# Antibody recognition of a DUF1573 domain-containing protein from Alistipes

The target is a DUF1573 domain-containing protein from Alistipes, possibly one domain of it. Binder residues carry the prefix H: (heavy chain) or L: (light chain), target residues carry none, and numbering runs sequentially along each chain.

Target sequence: MDRDSISNQYREHAITWFESNTAPLYTYLNAELLQSDTTKTAKIEFDTKMVDFGEISIKAPNKKVIKYSNTGNAPLVIVSALTSCSCIKVTWEQKPLLTGQVGEICITYNGSEENLGAFNRSIILITNATKRNEILTAKGQATL

Starting antibody Fv, the first baseline: VH: DVQLQESGPSLVKPSQTLSLTCSVTGDSIDDDVWSWIRKFPGNRLEYMGFVFSPDMINYNPSLKSRISITRDTSKNQYYLDLNSVTTEDTATYYCANWINLYWGQGTLVTVSA VL: DIVLTQSPATLSVTPGNSVSLSCRASQSVYSNLHWYQQKSHESPRLLIKYATTLASGIPSRFSGSGSGTDFTLSINSVETEDFGMYFCQQNLNSFVTFGGGTKLEIK

Modelled complex:
Amino acid sequence: MDRDSISNQYREHAITWFESNTAPLYTYLNAELLQSDTTKTAKIEFDTKMVDFGEISIKAPNKKVIKYSNTGNAPLVIVSALTSCSCIKVTWEQKPLLTGQVGEICITYNGSEENLGAFNRSIILITNATKRNEILTAKGQATL
Amino acid sequence: DVQLQESGPSLVKPSQTLSLTCSVTGDSIDDDVWSWIRKFPGNRLEYMGFVFSPDMINYNPSLKSRISITRDTSKNQYYLDLNSVTTEDTATYYCANWINLYWGQGTLVTVSA
Amino acid sequence: DIVLTQSPATLSVTPGNSVSLSCRASQSVYSNLHWYQQKSHESPRLLIKYATTLASGIPSRFSGSGSGTDFTLSINSVETEDFGMYFCQQNLNSFVTFGGGTKLEIK
């Protein structure tokens, strides 16, 4: 059994196992693959790093999607998404994104009457890619 | 190896501002997320907030009117200011790194008249 | 806020026996759940990161399991140095929370 065939078998097994949310994140955060072997790195690229909600009502959830891809040669994982207010919620699929695959980040604006008007919020996206921190922007105008 | 060290006064009077410094060695604080955490008597832990950049800061809502977290990349330090303290703010204060989960040694601050 | 509930509050064990400590999240934190040991007058010591990954320098008798809302820290063959406080932490988003802790004490 050649090396590429064995590697593909383990990759598929890890993805199936990861779908239970139980373990493979450790593989992508472990220094053995990502820090000590610089020939195997995840890389993230986005279709856009800014979403404009335009004018929106705070009475309903408002959602925008950012697409991203892995252009590296190791599985890509989004670890966390940090925001400066509770008005922005960020969700993403927890499965590792393999080389060449496309994933989606969902950004939801749930404002309150205290948050009416123009908004321009930054999101820190933390990944296992070589550049670990990516800055995304969500802007718009919130009304009743 | 990254090390974090808290420094500042151990005794603060009620209504004053508690000011602490976290000194970081072994890596630059730029382009990373740096936190303050406190442990009350009775071992309850409370996350206070983080700083990434002057424009990207987050505070625990329970502290939002009293807290300020800032940084100085030229000194490789970040800071905690907690205004209008009461005896309920007596705690051990820790600085910590968000991503790698490194913690400082902690500093006990007592708020007493 | 995501509430982390640890159980039991106190766990008594004879050295050499194995124990499991529970942390339950009020909503899914996926695998963003970490375990710490804290002995009296010491900084928290990271044991397990991201639910299952053993932190550097931590003995293999410690292990973590679970995902989503239910997490377990296991200590196989407890040693006398293991007594102390254990707590869980989640950092899925900006609003980090901690569990109330489990005290591991000698039976």
């Amino acid at each position: 059994m050649d090396r590429d065939s064995i590697s593909n078998q383990y990759r598929e097994h890890a993805i199936t196992w990861f779908e239970s949310n139980t373990a493979p994140l450790y593989t992508y955060l472990n220094a053995e693959l990502l820090q000590s072997d610089t020939t195997k790195t995840a890389k993230i690229e986005f279709d856009t790093k800014m979403v404009d909600f335009g004018e929106i009502s705070i009475k309903a959830p408002n959602k925008k999607v950012i697409k991203y891809s892995n252009t590296g040669n190791a599985p890509l994982v989004i670890v966390s998404a940090l925001t400066s207010c509770s008005c922005i919620k960020v969700t993403w699929e927890q499965k590792p994104l393999l080389t060449g695959q496309v994933g989606e980040i969902c950004i939801t604006y749930n404002g309150s009457e205290e948050n009416l008007g123009a908004f321009n919020r930054s999101i820190i996206l933390i990944t296992n890619a070589t550049k670990r921190n990516e800055i995304l922007t969500a802007k718009g105008q919130a009304t009743l | 190896d990254v090390q974090l060290q808290e420094s500042g006064p151990s005794l603060v009077k009620p209504s004053q501002t508690l000011s602490l410094t976290c000194s970081v060695t072994g890596d630059s604080i730029d382009d990373d997320v740096w936190s303050w955490i406190r442990k009350f008597p009775g071992n309850r832990l409370e996350y206070m907030g983080f700083v990434f950049s002057p424009d990207m800061i987050n505070y625990n809502p329970s502290l939002k009117s009293r807290i300020s977290i800032t940084r100085d990349t030229s000194k490789n330090q970040y800071y905690l200011d907690l205004n209008s303290v009461t005896t309920e703010d007596t705690a051990t204060y820790y600085c910590a790194n968000w991503i790698n989960l490194y913690w400082g040694q902690g500093t006990l601050v007592t708020v007493s008249a | 806020d995501i509430v982390l509930t640890q159980s039991p509050a106190t766990l008594s064990v004879t050295p050499g026996n194995s124990v499991s400590l529970s942390c339950r999240a009020s909503q899914s934190v996926y695998s963003n759940l970490h375990w710490y040991q804290q002995k009296s007058h010491e900084s928290p010591r990271l044991l397990i990161k991201y639910a299952t990954t053993l932190a550097s320098g931590i003995p293999s008798r410690f292990s973590g399991s679970g995902s989503g809302t239910d997490f377990t820290l296991s200590i196989n063959s407890v040693e006398t140095e293991d007594f102390g406080m254990y707590f869980c932490q989640q950092n899925l988003n900006s609003f980090v929370t901690f569990g109330g802790g489990t005290k591991l004490e000698i039976k």

All structures and binding effects described here were computed; none were measured.

## The CDR3 loops and light CDR2

The first design carried L:Asn91Glu, in light CDR3. L:Asn91 used its backbone to hydrogen-bond Ser80, on a target strand. The change was predicted to weaken binding, so the baseline stayed as it was. L:Glu91 still hydrogen-bonded Ser80, but the pose shifted, and contacts from H:Ile99 to Ile126 and from L:Phe95 to Ser86 were lost. The added negative charge may have suited this polar but uncharged spot poorly.

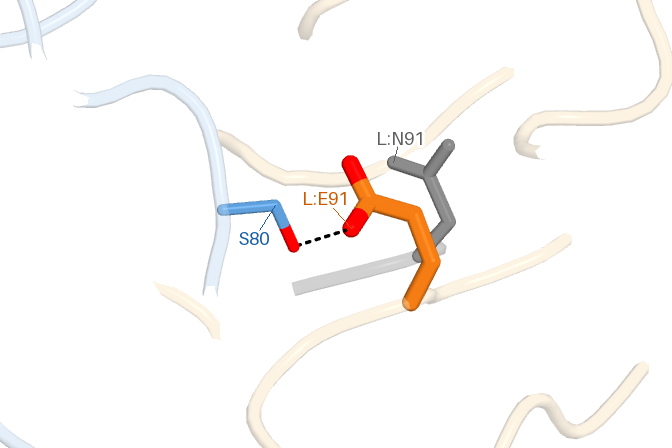
L:Asn91Glu near target Ser80, with the old side chain in gray, the new one in orange and the target in blue. The close-ups each come from a single predicted structure, whose polar contacts are dashed; the text goes by what most predictions agree on, which may be fewer bonds.

Next came H:Asn100His, in heavy CDR3, where the asparagine only grazed Arg132. The design scored level with the baseline, which was kept. H:His100 made the same marginal contact, so one polar side chain had probably replaced another where little depended on either.

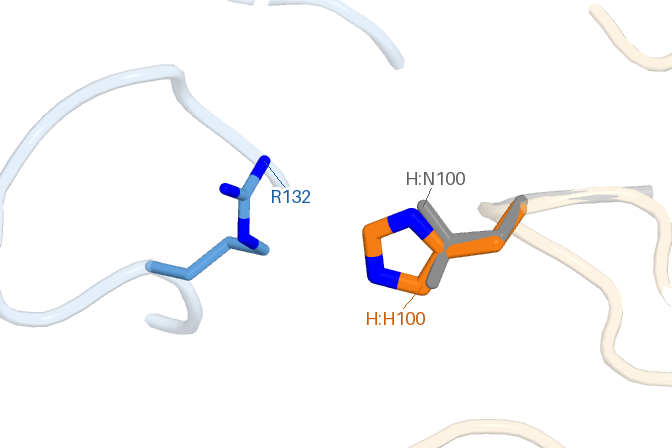
H:Asn100His and target Arg132.

A paired design, L:Thr52Phe/L:Asn93Tyr, placed aromatic rings in light CDR2 and CDR3. The old residues made only slight contact, L:Thr52 with Ala23 and L:Asn93 with Ala81. Predicted binding was essentially unchanged, and neither change was carried forward. There were new contacts: L:Phe52 packed against Thr27, while L:Tyr93 packed against Ala81 and Trp92 and hydrogen-bonded the backbone of Val90. L:Phe95 lost its contact with Ser86. The added aromatic surface may have been offset by that loss, though the contacts do not settle the matter.

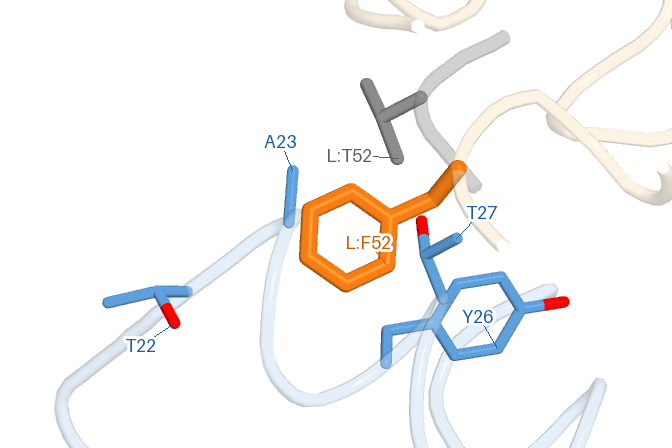
L:Thr52Phe with target residues Thr22, Ala23, Tyr26 and Thr27.

In H:Trp98Arg, a large aromatic residue of heavy CDR3 gave way to a long, positively charged one. H:Trp98 had packed against Leu82. This design was predicted to strengthen binding and became the new baseline. H:Arg98 kept the contact with Leu82 and added a hydrogen bond to Ser80. Elsewhere, H:Asp31 gained a salt bridge with Lys131 and a hydrogen bond to Asn133. Arginine probably suited the site because it could lie against a hydrophobic residue and also satisfy a polar one.

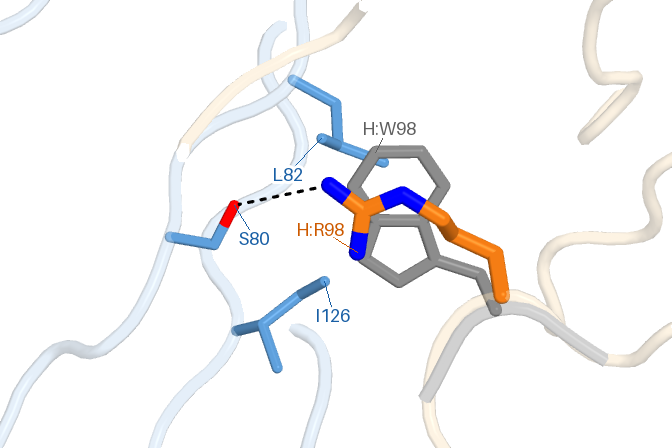
H:Trp98Arg with target residues Ser80, Leu82 and Ile126, the old binder laid onto the new pose.

## Light CDR1 and CDR3, then heavy CDR2

L:Ser31Thr/L:Leu92His changed two light-chain loops of the new baseline. L:Ser31, in CDR1, packed against Thr27; L:Leu92, in CDR3, hydrogen-bonded Ser80 through its backbone. The pair was inferior by the score and was dropped. L:Thr31 had no lasting target contact, and L:His92 packed against Trp92 without the backbone bond to Ser80. Heavy-chain contacts with Arg132 and Asn133 were also lost. Fewer polar contacts may explain the result, but the two changes cannot be separated.

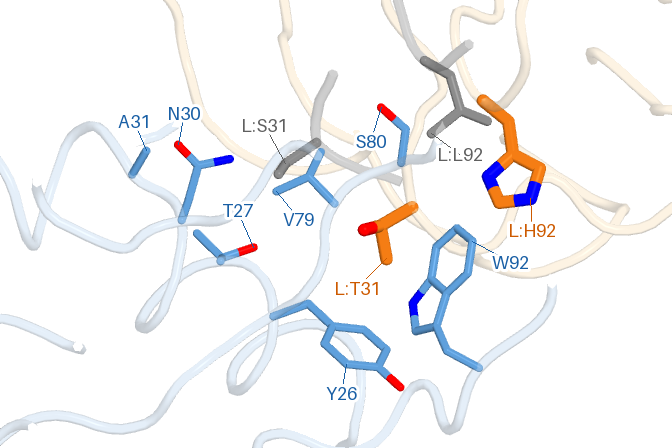
L:Ser31Thr and L:Leu92His with target residues Tyr26, Thr27, Asn30, Ala31, Val79, Ser80 and Trp92.

The design H:Met56Phe/H:Arg98Trp put a ring in heavy CDR2 and restored the starting tryptophan in CDR3. H:Met56 packed across Leu82, Thr83, Ser84, Ser122 and Ile124; H:Arg98 packed against Leu82 and hydrogen-bonded Ser80. By prediction, the double change weakened binding, and the baseline held. H:Phe56 lost Ser84 but reached Ile123, and H:Trp98 packed against Ser80, Leu82 and Ile126. The salt bridge from H:Asp31 to Lys131 disappeared. Loss of the arginine's charge and polar bond is a likely factor, although H:Met56Phe may have contributed.

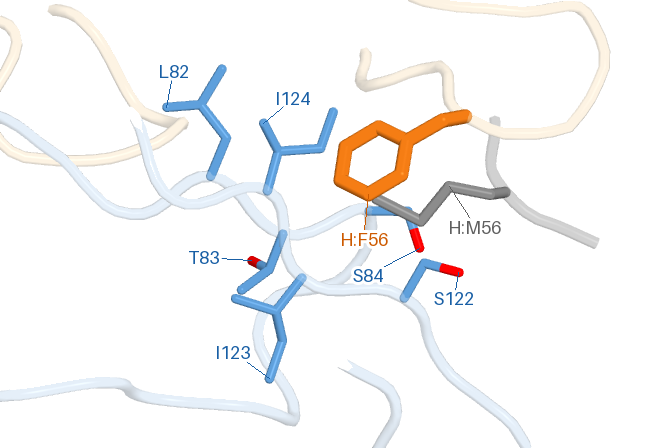
H:Met56Phe with target residues Leu82, Thr83, Ser84, Ser122, Ile123 and Ile124.

L:Thr53Leu, in light CDR2, exchanged a small polar side chain for a hydrophobic one. L:Thr53 hydrogen-bonded the backbone of Ala31 and packed against Gln35. The score barely moved, and the threonine stayed. L:Leu53 kept no steady contact with the target, which suggests that the threonine's contacts had been worth little to predicted binding.

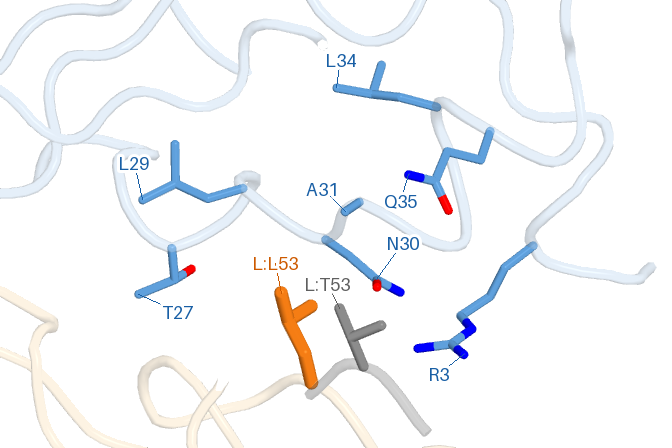
L:Thr53Leu with target residues Arg3, Thr27, Leu29, Asn30, Ala31, Leu34 and Gln35.

H:Ile57Phe/L:Ser31Ile joined a change in heavy CDR2 to one in light CDR1. H:Ile57 made only slight contact with Ser84, and L:Ser31 packed against Thr27. Together they were superior by the score, so both were carried into the new baseline. H:Phe57 still only skimmed Ser84, while L:Ile31 packed against Tyr26, a helix residue. The pose shifted: H:Asp32 formed a salt bridge with Arg132, and L:Ser94 gained a hydrogen bond to Thr83. Hydrophobic contact between isoleucine and the tyrosine ring may have helped, but the benefit cannot be assigned to either change alone.

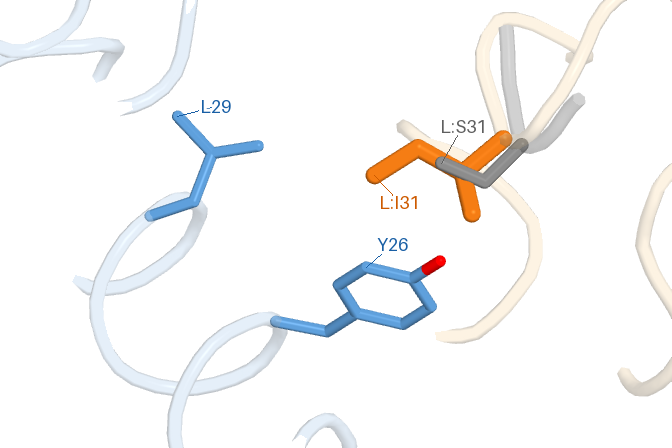
L:Ser31Ile with target residues Tyr26 and Leu29, the old binder laid onto the new pose.

## The heavy CDR1 and CDR2 loops, with light-chain partners

H:Asn58Pro altered a heavy CDR2 residue whose side chain hydrogen-bonded the backbone of Thr83 and which also packed against Ser84. Predicted binding fell sharply, and the baseline was retained. H:Pro58 had no steady target contact, the pose shifted, and hydrogen bonds from H:Asp31 and L:Ser94 were lost as well. Proline's side chain cannot form the hydrogen bond that asparagine made, which probably accounts for much of the loss.

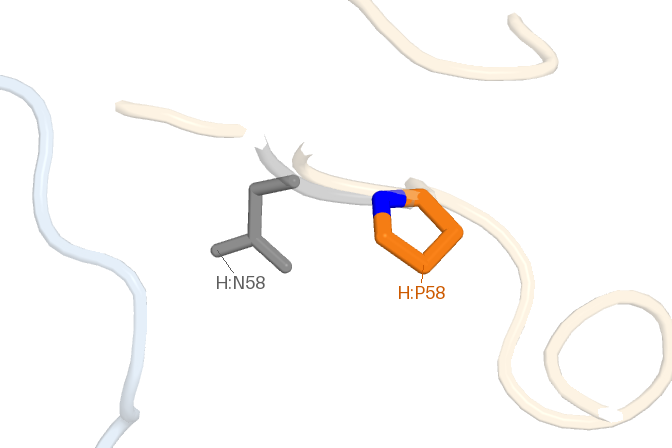
H:Asn58Pro, the old binder laid onto the new pose, with no target residue close enough to be drawn.

In H:Val33Thr/L:Asn32Leu, polarity was changed in opposite directions in the two CDR1 loops. H:Val33 packed against Leu82, and the side chain of L:Asn32 hydrogen-bonded the backbone of Val79. The design was far inferior by the score and was set aside. H:Thr33 still touched Leu82, but L:Leu32 merely packed against Val79. The pose shifted and H:Asp31 lost its bonds to Arg132 and Asn133. A lost polar bond on the light chain and a more polar residue facing leucine could each have contributed; the pair does not show which mattered more.

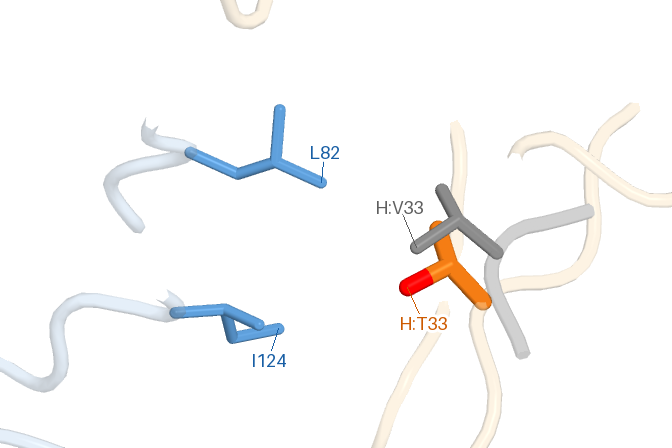
H:Val33Thr with target residues Leu82 and Ile124.

L:Tyr50Phe/L:Phe95Trp exchanged one aromatic residue for another in light CDR2 and again in CDR3. L:Tyr50 packed against Val79, and L:Phe95 just reached Ser86. The result matched the baseline, which was not replaced. L:Phe50 packed against both Leu29 and Val79, whereas L:Trp95 had no steady contact. Keeping an aromatic ring against Val79 probably preserved what little this region contributed.

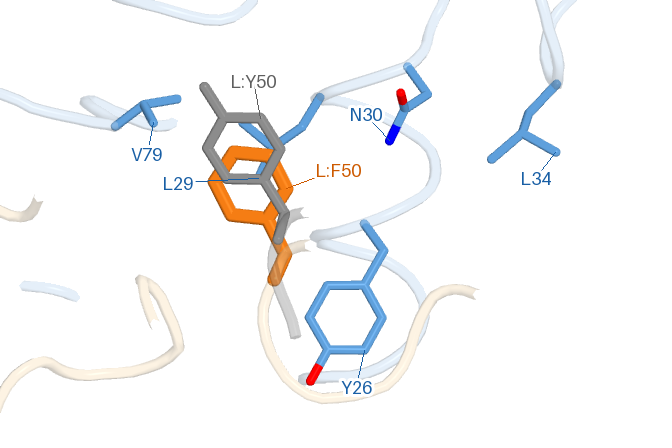
L:Tyr50Phe with target residues Tyr26, Leu29, Asn30, Leu34 and Val79.

H:Phe50His/H:Asp55Ile returned to heavy CDR2. H:Phe50 packed against Leu82, and H:Asp55 lightly touched Ser84 and Ser122. This pair was predicted to weaken binding greatly, leaving the baseline in place. H:His50 still packed against Leu82 and H:Ile55 had no steady contact, but the pose shifted and H:Met56 lost Leu82, Thr83 and Ser84. A more polar ring was probably a poorer match for leucine, though the share due to H:Asp55Ile is unknown.

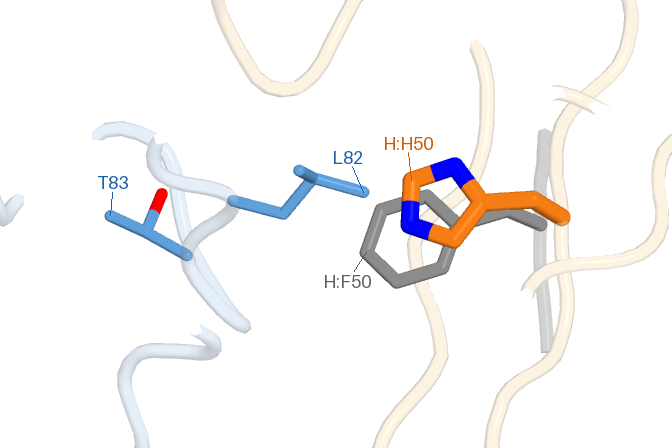
H:Phe50His with target residues Leu82 and Thr83.

## Heavy CDR3, light CDR2 and CDR3, and the CDR1 loops

H:Ile99Val trimmed a hydrophobic side chain in heavy CDR3 that packed against Ile126. Binding was predicted to be about as strong as before, and the isoleucine was kept. H:Val99 maintained the contact with Ile126. Although the pose shifted and H:Asp31 lost its backbone bond to Arg132, H:Phe52 gained contact with Asn133. Similar hydrophobic character probably made the two side chains nearly interchangeable.

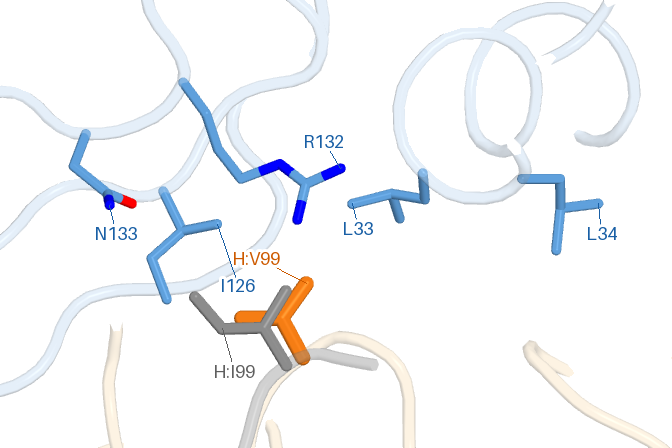
H:Ile99Val with target residues Leu33, Leu34, Ile126, Arg132 and Asn133.

L:Ser94Arg replaced a small light CDR3 residue that hydrogen-bonded both Thr83 and its backbone. The score dropped by a large margin, so the serine remained. L:Arg94 packed against Ser86 and made neither bond to Thr83. The pose moved, and H:Asp32 lost its salt bridge with Arg132. Arginine was probably too large for a place where serine had fitted closely.

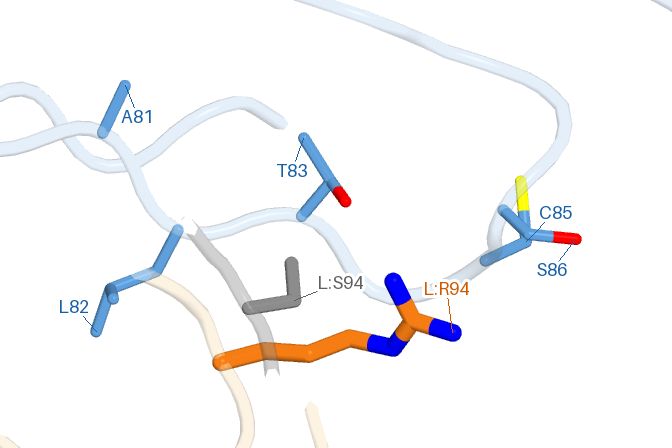
L:Ser94Arg with target residues Ala81, Leu82, Thr83, Cys85 and Ser86.

L:Tyr50His revisited the light CDR2 residue that packed against Val79. Once more the prediction was close to level, and the baseline did not change. L:His50 had no steady target contact, so the tyrosine's packing had probably added little.

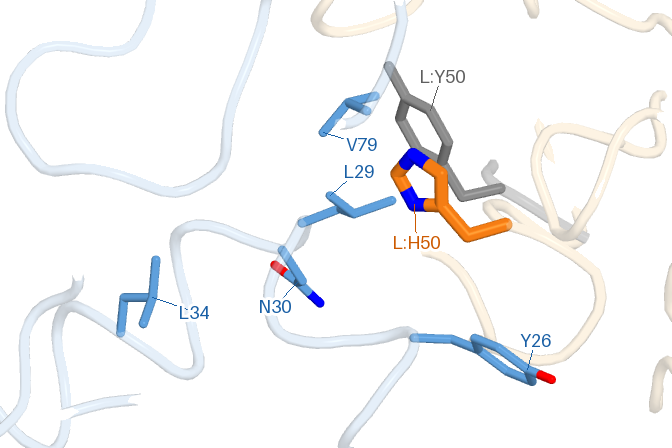
L:Tyr50His with target residues Tyr26, Leu29, Asn30, Leu34 and Val79.

H:Val33Gly/L:Ile31Val shortened a side chain in each CDR1 loop. H:Val33 packed against Leu82, and L:Ile31 against Tyr26. The combination was inferior by the score and was not adopted. L:Val31 still packed against Tyr26, but H:Gly33 had no steady target contact, the pose shifted, and the salt bridge from H:Asp32 to Arg132 was lost. Removing the hydrophobic side chain at H:33 was the likelier cause, though the changes were not tested apart.

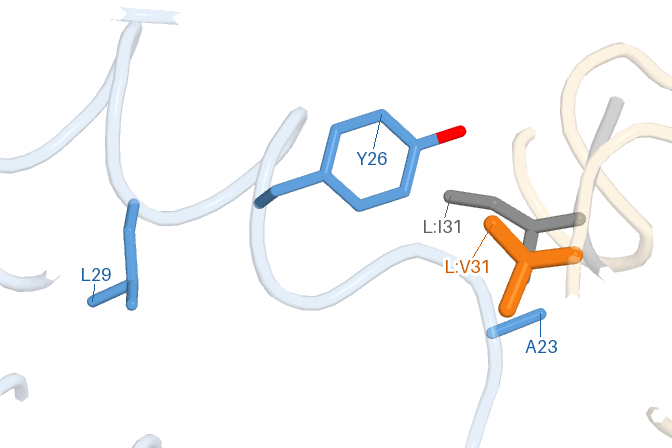
L:Ile31Val with target residues Ala23, Tyr26 and Leu29.

The best design overall therefore combined H:Trp98Arg, H:Ile57Phe and L:Ser31Ile. It was predicted to bind far more strongly than the starting antibody, with a confidently modelled interface.

Final design: VH: DVQLQESGPSLVKPSQTLSLTCSVTGDSIDDDVWSWIRKFPGNRLEYMGFVFSPDMFNYNPSLKSRISITRDTSKNQYYLDLNSVTTEDTATYYCANRINLYWGQGTLVTVSA VL: DIVLTQSPATLSVTPGNSVSLSCRASQSVYINLHWYQQKSHESPRLLIKYATTLASGIPSRFSGSGSGTDFTLSINSVETEDFGMYFCQQNLNSFVTFGGGTKLEIK

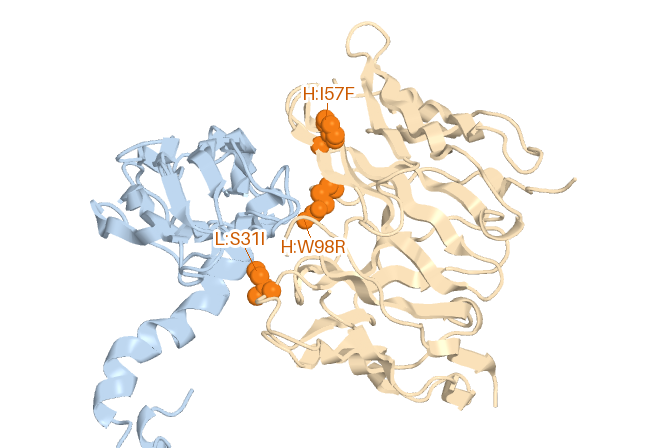
The whole final complex, with the target in pale blue, the binder in pale orange and the side chains that differ from the start as orange spheres.

## What this target wants from a binder

The predictions favor a hydrophobic center with precise polar contacts around it. Leu82 is the main hydrophobic anchor, met by H:Val33, H:Phe50, H:Met56 and the carbon-rich part of H:Arg98. Both designs that replaced H:Val33, and the one that replaced H:Phe50, scored worse, but each carried a second change. They support hydrophobic side chains there without proving the need. H:98 gives clearer guidance: arginine alone improved on tryptophan.

Around Thr83, the predictions favor small or medium polar side chains that can hydrogen-bond: asparagine at H:58 and serine at L:94. Proline at the first and arginine at the second, each tested alone, were strongly unfavorable. Asparagine at L:32, which bonds the backbone of Val79, also looks worth keeping, though its replacement was tested only alongside another change. At L:91, glutamate is best avoided.

H:Asp31 and H:Asp32 meet Arg132 and Asn133 in the final model, which makes acidic residues sensible there, although neither was varied. At L:31, isoleucine against Tyr26 is promising but was never isolated.

Other positions are more forgiving. Isoleucine and valine served about equally at H:99, as did asparagine and histidine at H:100, while L:50 and L:53 tolerated the replacements tried. Changes there are predicted to matter less than protecting the contacts with Leu82 and Thr83.